# Mutating a helical minibinder against the WVELL protein

A tryptophan sits on one helix of the WVELL protein, with an arginine beside it and aromatic and aliphatic side chains nearby. This patch was the target for a 93-residue minibinder.

Target sequence: MNEIFERLADQLYYKNGHMTIEEARTWVELLWEDFDSTRAKAGYDYQGKQVTEQIVTRWIENYGPKLHEYVATNPKYQELFEKKRRMH

Starting binder: SRIRRLQRKLDRLMAGYLSTPLIGRLVINYYAHRLEEEEEEEHHHHHHHHHHHHEEIEEIREIIRRFRRYFSAIRVEFARAIFEVLEELEEAQ

Predicted complex (target, then binder):
């Protein structure tokens, strides 16, 4: 899991000049955890991390340059960023 | 082509899923602000009997609970639709 998050965070970091690498890691973890949880609720728990990785990768490709704008317009993401920060 | 149509559908569904927390947050914030106003009015207008403030406060709380459940269900439906498109893409490839 850590290696996958690092790879995806690097991809997002290089696509978005408005982020630090730590913010990119936080975005990846948020997108992953949210979709992985929702996938299970939708009845697709048998499908593994490979599908979640495909979806998060496509989000980064399609929306990576603009993800920082979602934080600015959505307090829910701002709260989740505070909870997901790596150091206390 | 079918693959291109499915890819565009996938992108629309993924965009809908991503934006659902924004829409839900705006709606919940509106009603949470309404709840705060009603609680303040109850404190200042207790003896005026306006609109049975206790009933209004509970009604607003129920609206918030219903919207939270509603947006969770919407995300689940987006995820189901996403998986259906992924299966169709696998068949087409």
């Amino acid at each position: 899991m850590n290696e996958i998050f690092e790879r995806l965070a690097d991809q997002l970091y290089y696509k978005n000049g408005h982020m630090t690498i730590e913010e990119a890691r936080t975005w990846v973890e948020l997108l992953w955890e949210d979709f992985d949880s929702t996938r299970a609720k939708a009845g697709y728990d048998y499908q593994g991390k490979q599908v979640t990785e495909q979806i998060v990768t496509r989000w980064i490709e399609n929306y990576g340059p603009k993800l920082h704008e979602y934080v600015a317009t959505n307090p829910k993401y701002q709260e989740l960023f505070e909870k997901k920060r790596r150091m206390h | 082509s079918r693959i291109r149509r499915l890819q565009r559908k996938l992108d629309r569904l993924m965009a809908g899923y991503l934006s659902t927390p924004l829409i839900g947050r705006l709606v919940i914030n509106y009603y949470a602000h309404r709840l705060e106003e009603e609680e303040e009015e109850e404190h200042h207008h207790h003896h005026h009997h306006h609109h049975h403030h206790h009933e209004e406060i509970e009604e607003i709380r129920e609206i918030i609970r219903r919207f939270r459940r509603y947006f969770s269900a919407i995300r689940v439906e987006f995820a189901r639709a996403i998986f259906e498109v992924l299966e169709e893409l696998e068949e087409a490839q």

Every structure and binding outcome here was a prediction from a modeled interface, with nothing measured.

On the binder's first helix, Met14, Tyr17 and Leu18 surrounded the target's Trp59, while Asp11 formed a salt bridge with target Arg58. On its second helix, Arg75 paired with target Asp34, and Ile82 and Phe83 lay against target Phe35. This design was the first lead, and each mutant was built from and compared with the current lead.

## Met14 to Trp, Leu86 to Val

With Met14 changed to Trp and Leu86 to Val, the binder was predicted to underperform the current lead. Met14 had rested against target Ile55, Arg58 and Trp59, whereas Leu86 only grazed the target. The mutant could not be placed reliably. A rigid indole may have crowded a space that suited flexible methionine, though neither mutation was tested alone.

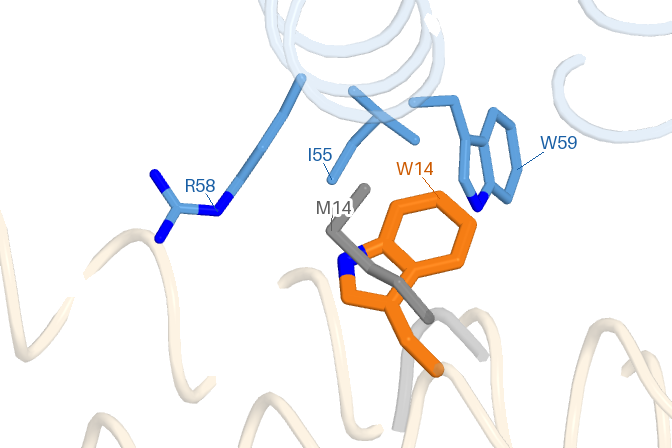
Binder Met14 to Trp, overlaid on the earlier pose, with the old side chain gray, the new one orange, and target Ile55, Arg58 and Trp59 blue. Dashes in these pictures mark polar contacts in a single prediction; the text counts only contacts that most of the models share.

## Leu10 to Val, Asp11 to Ser, Val76 to Ile

Changing Leu10 to Val, Asp11 to Ser and Val76 to Ile pushed predicted binding sharply downward. Leu10 and Asp11 had both engaged target Arg58, and Val76 had met target Lys41 and Ala42. No dependable complex emerged. Serine cannot form a salt bridge and valine has less reach than leucine, so the hold on the arginine plausibly suffered.

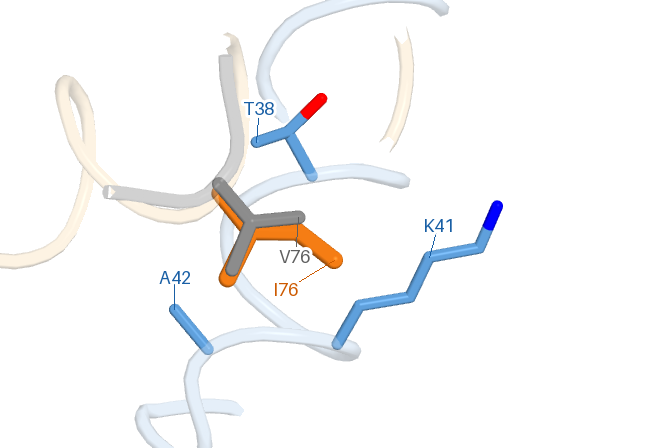
Binder Val76 to Ile beside target Thr38, Lys41 and Ala42.

## Tyr17 to Leu, Arg25 to Gln, Leu86 to Ile

Once Tyr17 became Leu, Arg25 Gln and Leu86 Ile, recognition of the target was expected to deteriorate. Tyr17 had hydrogen-bonded to target Asp34 and Thr38 while nestling against Phe35 and Trp59. Leucine offers neither a hydroxyl nor a ring, a likely cost, although the mutant's placement was too uncertain to confirm it.

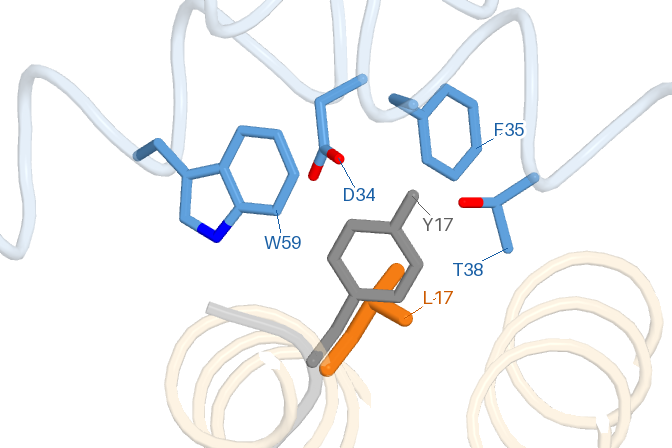
Binder Tyr17 to Leu among target Asp34, Phe35, Thr38 and Trp59.

## Asp11 to Trp, Pro21 to Arg, Ala79 to Thr

This mutant carried Asp11 to Trp, Pro21 to Arg and Ala79 to Thr, and its predicted affinity worsened. Asp11 had made polar contacts with target Arg58, Asn62 and Tyr63, while the other two residues were peripheral. Losing the acid may have mattered, but no trustworthy geometry was available. The starting design remained the lead.

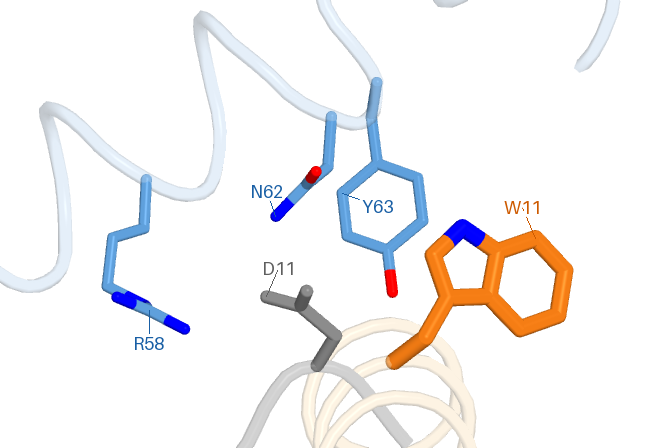
Binder Asp11 to Trp near target Arg58, Asn62 and Tyr63.

## Leu18 to Phe, Asn29 to Gly, His33 to Tyr

Following Leu18 to Phe, Asn29 to Gly and His33 to Tyr, the complex showed improved predicted binding. Leu18 had leaned on target Trp59, Tyr63 and Tyr70; Phe18 met Ile55 and Trp59 and made a backbone hydrogen bond with Tyr70. Binder Ile82 and Leu86 also settled against target Ile55. Gly29 and Tyr33 had no lasting contacts, which suggested, without proving, that the new ring suited these aromatic surroundings. All three mutations were carried forward.

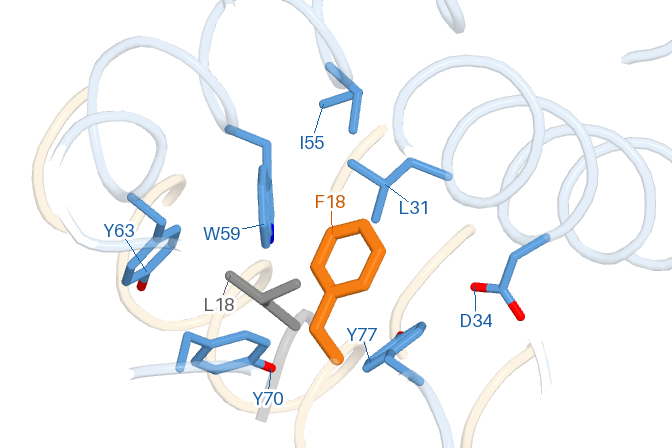
Binder Leu18 to Phe with target residues including Ile55, Trp59, Tyr63 and Tyr70.

## Met14 to Gln, Ser72 to Asn, Arg75 to Ile

Assessed with Met14 to Gln, Ser72 to Asn and Arg75 to Ile, the binder fell far below the current lead in predicted binding. No convincing complex was found. Glutamine brought a polar amide to a largely hydrophobic contact, and isoleucine could not replace Arg75's salt bridge to target Asp34. Either could have contributed.

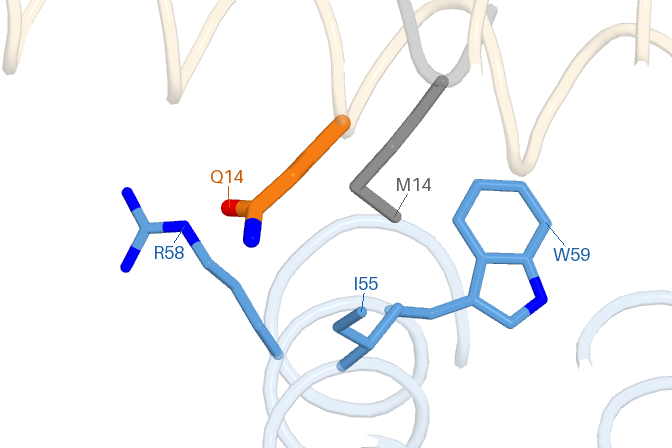
Binder Met14 to Gln beside target Ile55, Arg58 and Trp59.

## Leu26 to Asn, Phe83 to Met

Changing Leu26 to Asn and Phe83 to Met pushed predicted binding upward. Position 26 made no persistent contact before or after. In the current lead, Phe83 had reached only target Tyr44 and Val51, and Met83 added Phe35, Arg39 and Gln47. A flexible chain probably followed this surface better than a flat ring. Elsewhere, binder Phe18, Leu22 and Ala79 gained contacts. Both mutations were kept.

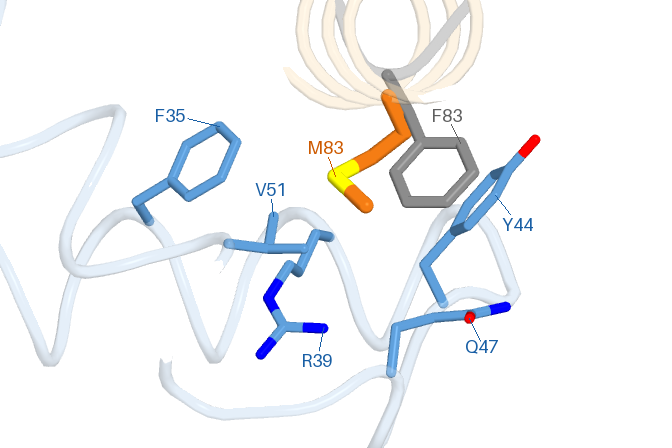
Binder Phe83 to Met among target Phe35, Arg39, Tyr44, Gln47 and Val51.

## Gln7 to Thr, Ala32 to Glu

With Gln7 changed to Thr and Ala32 to Glu, recognition was expected to continue essentially unaltered. Both residues at position 7 merely brushed target Arg58, and position 32 stayed off the interface, which probably explained the tolerance. Neither mutation was kept.

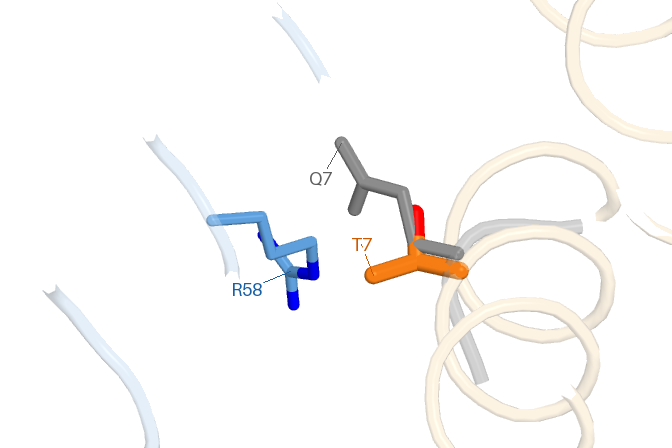
Binder Gln7 to Thr near target Arg58.

## Gln7 to Thr, Met14 to Ala, Arg25 to Phe

Gln7 to Thr was next combined with Met14 to Ala and Arg25 to Phe, and computed affinity worsened. Ala14 gave up target Ile55 and Arg58 and scarcely reached Trp59. Phe25 stayed against target Pro75 but lost the arginine's hydrogen bond to the backbone of target Thr73. Either loss may have hurt in this pose, and the lead stood.

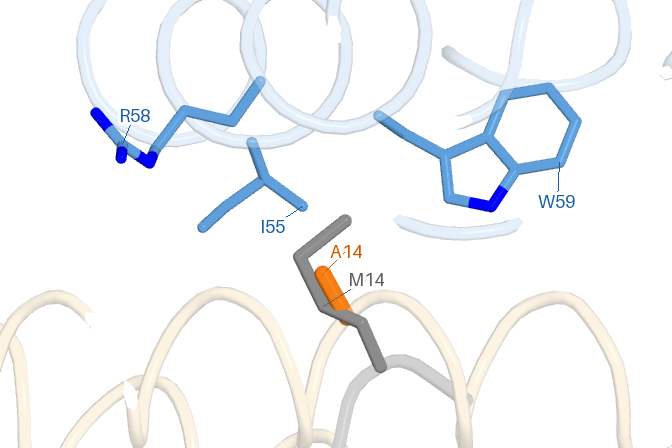
Binder Met14 to Ala beside target Ile55, Arg58 and Trp59.

## Phe18 to Met, Leu22 to Asp, Arg80 to Val

Following Phe18 to Met, Leu22 to Asp and Arg80 to Val, modeled binding was impaired. Met18 still met target Trp59 but missed Leu31, position 22 moved from target Thr73 to Asn74, and Val80 lost a hydrogen bond to the backbone of target Ala42. The cost may have been shared among them.

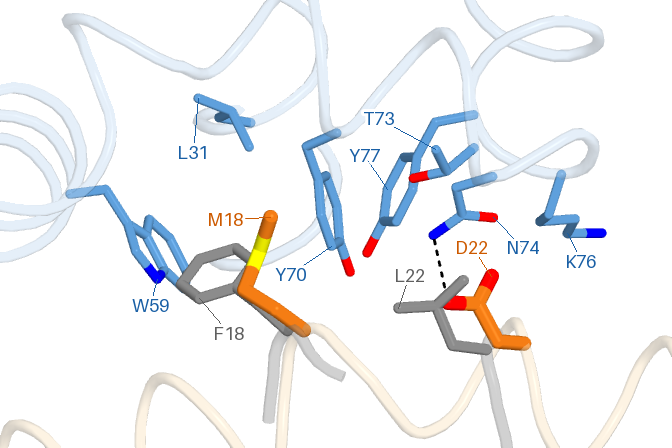
Binder Phe18 to Met and Leu22 to Asp near target Leu31, Trp59, Tyr70, Thr73 and Asn74.

## Leu10 to Tyr, Tyr17 to Ile, Phe18 to Trp

Carrying Leu10 to Tyr, Tyr17 to Ile and Phe18 to Trp, the binder was predicted to underperform the current lead by a wide margin. Its position on the target was unresolved. Isoleucine could not supply Tyr17's hydrogen bonds to target Asp34 and Thr38, and the larger residues at 10 and 18 may have added crowding.

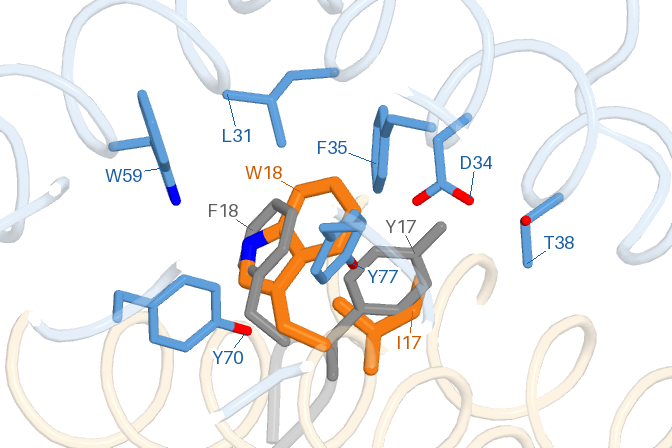
Binder Phe18 to Trp and Tyr17 to Ile, overlaid on the earlier pose, near target Leu31, Asp34, Thr38 and Trp59.

## Gln7 to His, Asp11 to Met, Ala79 to Met

Changing Gln7 to His, Asp11 to Met and Ala79 to Met moved predicted binding downward. His7 gained a hydrogen bond to target Arg58, and Met79 spread across target Phe35, Thr38, Arg39 and Ala42. However, Met11 lost the salt bridge to Arg58 and the hydrogen bond to target Asn62, and binder Ile82 left target Ile55. The added contacts apparently did not repay those losses.

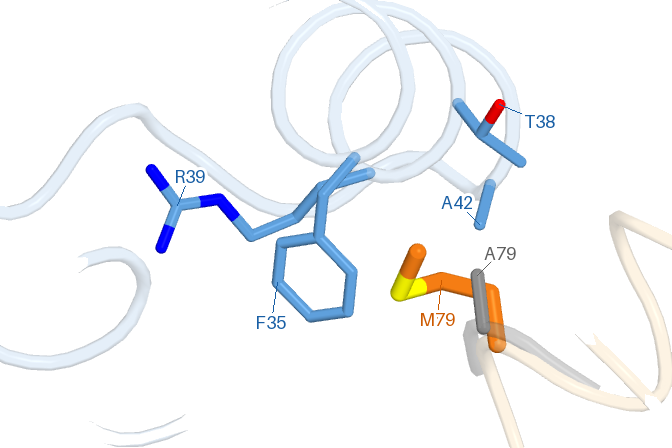
Binder Ala79 to Met among target Phe35, Thr38, Arg39 and Ala42.

## Ala15 to Glu, Phe18 to Leu, Ala79 to Lys

Once Ala15 became Glu, Phe18 Leu and Ala79 Lys, recognition was expected to deteriorate severely. Ala15 had sat near target Tyr63 and Ala79 against target Thr38, but the mutant had no reliable placement. Because the starting design had accommodated Leu18, the long, charged replacements for the alanines were plausible contributors.

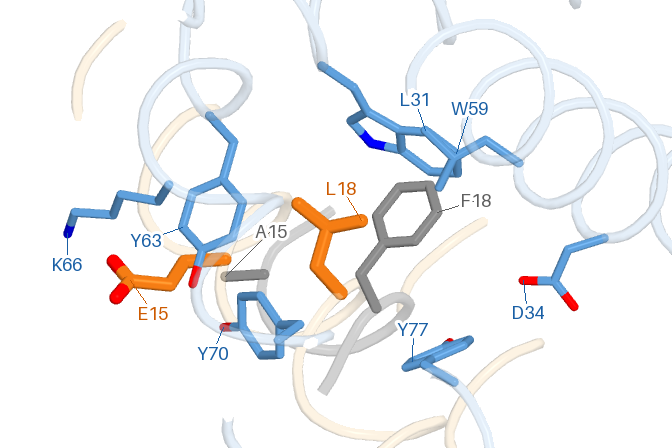
Binder Phe18 to Leu and Ala15 to Glu near target Leu31, Trp59, Tyr63 and Tyr70.

## Asp11 to Glu, Met14 to Ile, Arg25 to Trp

For Asp11 to Glu, Met14 to Ile and Arg25 to Trp, predicted affinity worsened. Glu11 and Ile14 kept their predecessors' partners, while Trp25 exchanged target Thr73 and Pro75 for Tyr77 and Leu80. Binder Phe18 lost its backbone hydrogen bond with target Tyr70, but the contacts singled out no clear cause. The lead was unchanged.

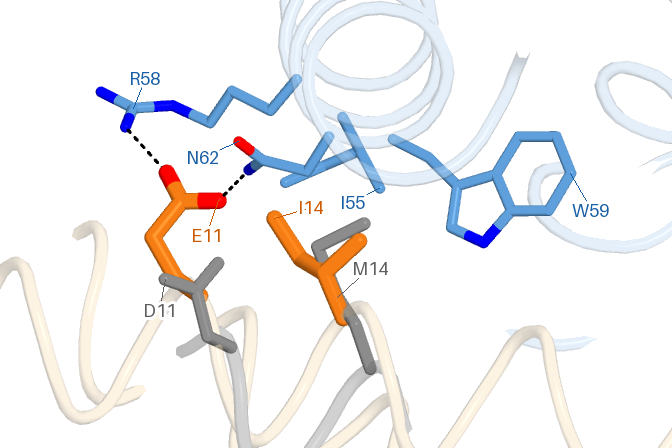
Binder Met14 to Ile and Asp11 to Glu beside target Ile55, Arg58, Trp59 and Asn62.

## Pro21 to Leu, Leu22 to Met, Val85 to Thr

Following Pro21 to Leu, Leu22 to Met and Val85 to Thr, modeled binding improved. The binder shifted: position 21 moved from target Lys76 and Tyr77 to Asp34, and position 22 from target Thr73 to Trp27 and Tyr70. Thr85 stayed out of steady contact. Target Trp59 regained its contact with binder Tyr17 and its backbone hydrogen bond with binder Met14.

Proline disrupts helical hydrogen bonding, so replacing it may have let the helix settle differently, with methionine reaching the aromatic rings. The effects were not separated, and all three mutations were kept.

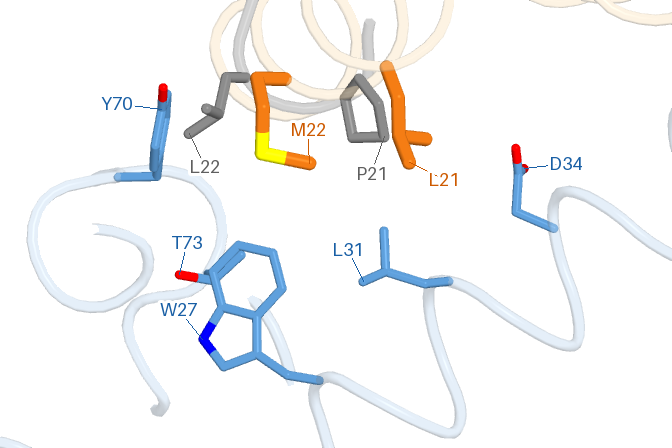
Binder Leu22 to Met and Pro21 to Leu, with the old binder overlaid on the new pose, near target Trp27, Asp34, Tyr70 and Thr73.

## Met14 to Ala, Ala15 to Gly, Ala32 to Glu

Assessed with Met14 to Ala, Ala15 to Gly and Ala32 to Glu, the binder was predicted to perform much like the current lead. Ala14 retained only the backbone hydrogen bond with target Trp59, and Gly15 remained marginal. Meanwhile, Glu32 met target Lys76, binder Glu36 formed a salt bridge with that lysine, and binder Arg25 engaged target Tyr77. These gains may have offset the missing methionine. The mutations were not adopted.

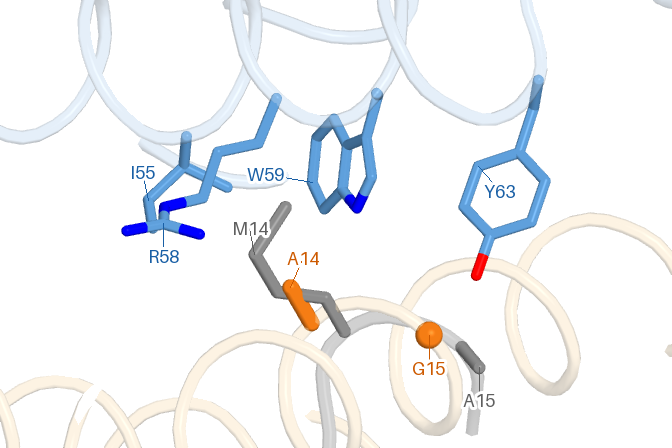
Binder Met14 to Ala and Ala15 to Gly beside target Ile55, Arg58, Trp59 and Tyr63.

## The resulting design

The best design combined Leu18 to Phe, Pro21 to Leu, Leu22 to Met, Leu26 to Asn, Asn29 to Gly, His33 to Tyr, Phe83 to Met and Val85 to Thr. Its predicted binding was far better than the starting design's, and its interface was modeled with confidence.

Final sequence: SRIRRLQRKLDRLMAGYFSTLMIGRNVIGYYAYRLEEEEEEEHHHHHHHHHHHHEEIEEIREIIRRFRRYFSAIRVEFARAIMETLEELEEAQ

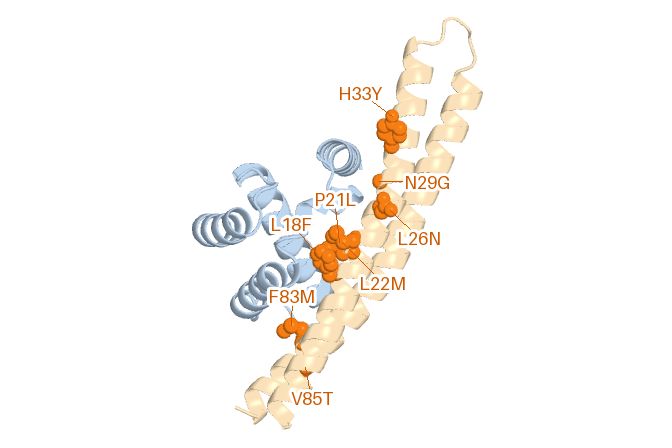
The final complex, with the target pale blue, the binder pale orange and the side chains that differ from the start as orange spheres.

## What this target wants from a binder

The predictions favored a hydrophobic center bordered by specific polar contacts, although mutations came in groups, so individual preferences remained inferences. On the first helix, they favored Tyr17, with its ring against target Phe35 and Trp59 and its hydrogen bonds to Asp34 and Thr38. Aromatic Phe18 and flexible Met22 covered target Trp27 and Tyr70, with helix-friendly Leu21 alongside. Met14 fitted against target Ile55, Arg58 and Trp59, though alanine was tolerated when new contacts appeared elsewhere.

On the second helix, flexible, nonpolar Met83 suited target Phe35, Arg39, Tyr44 and Val51, supported by the binder's aliphatic Val76, Ala79, Ile82 and Leu86. At the edges, the favored designs paired an aspartate at 11 with target Arg58 and an arginine at 75 with target Asp34.

The predictions disfavored mutants that removed either salt bridge, made position 17 aliphatic, put tryptophan at 14 or 18, or enlarged the alanines at 15 and 79. Extra contacts alone did not ensure better predicted binding, and every improved design kept Asp11, Tyr17 and Arg75 while changing the hydrophobic residues nearby.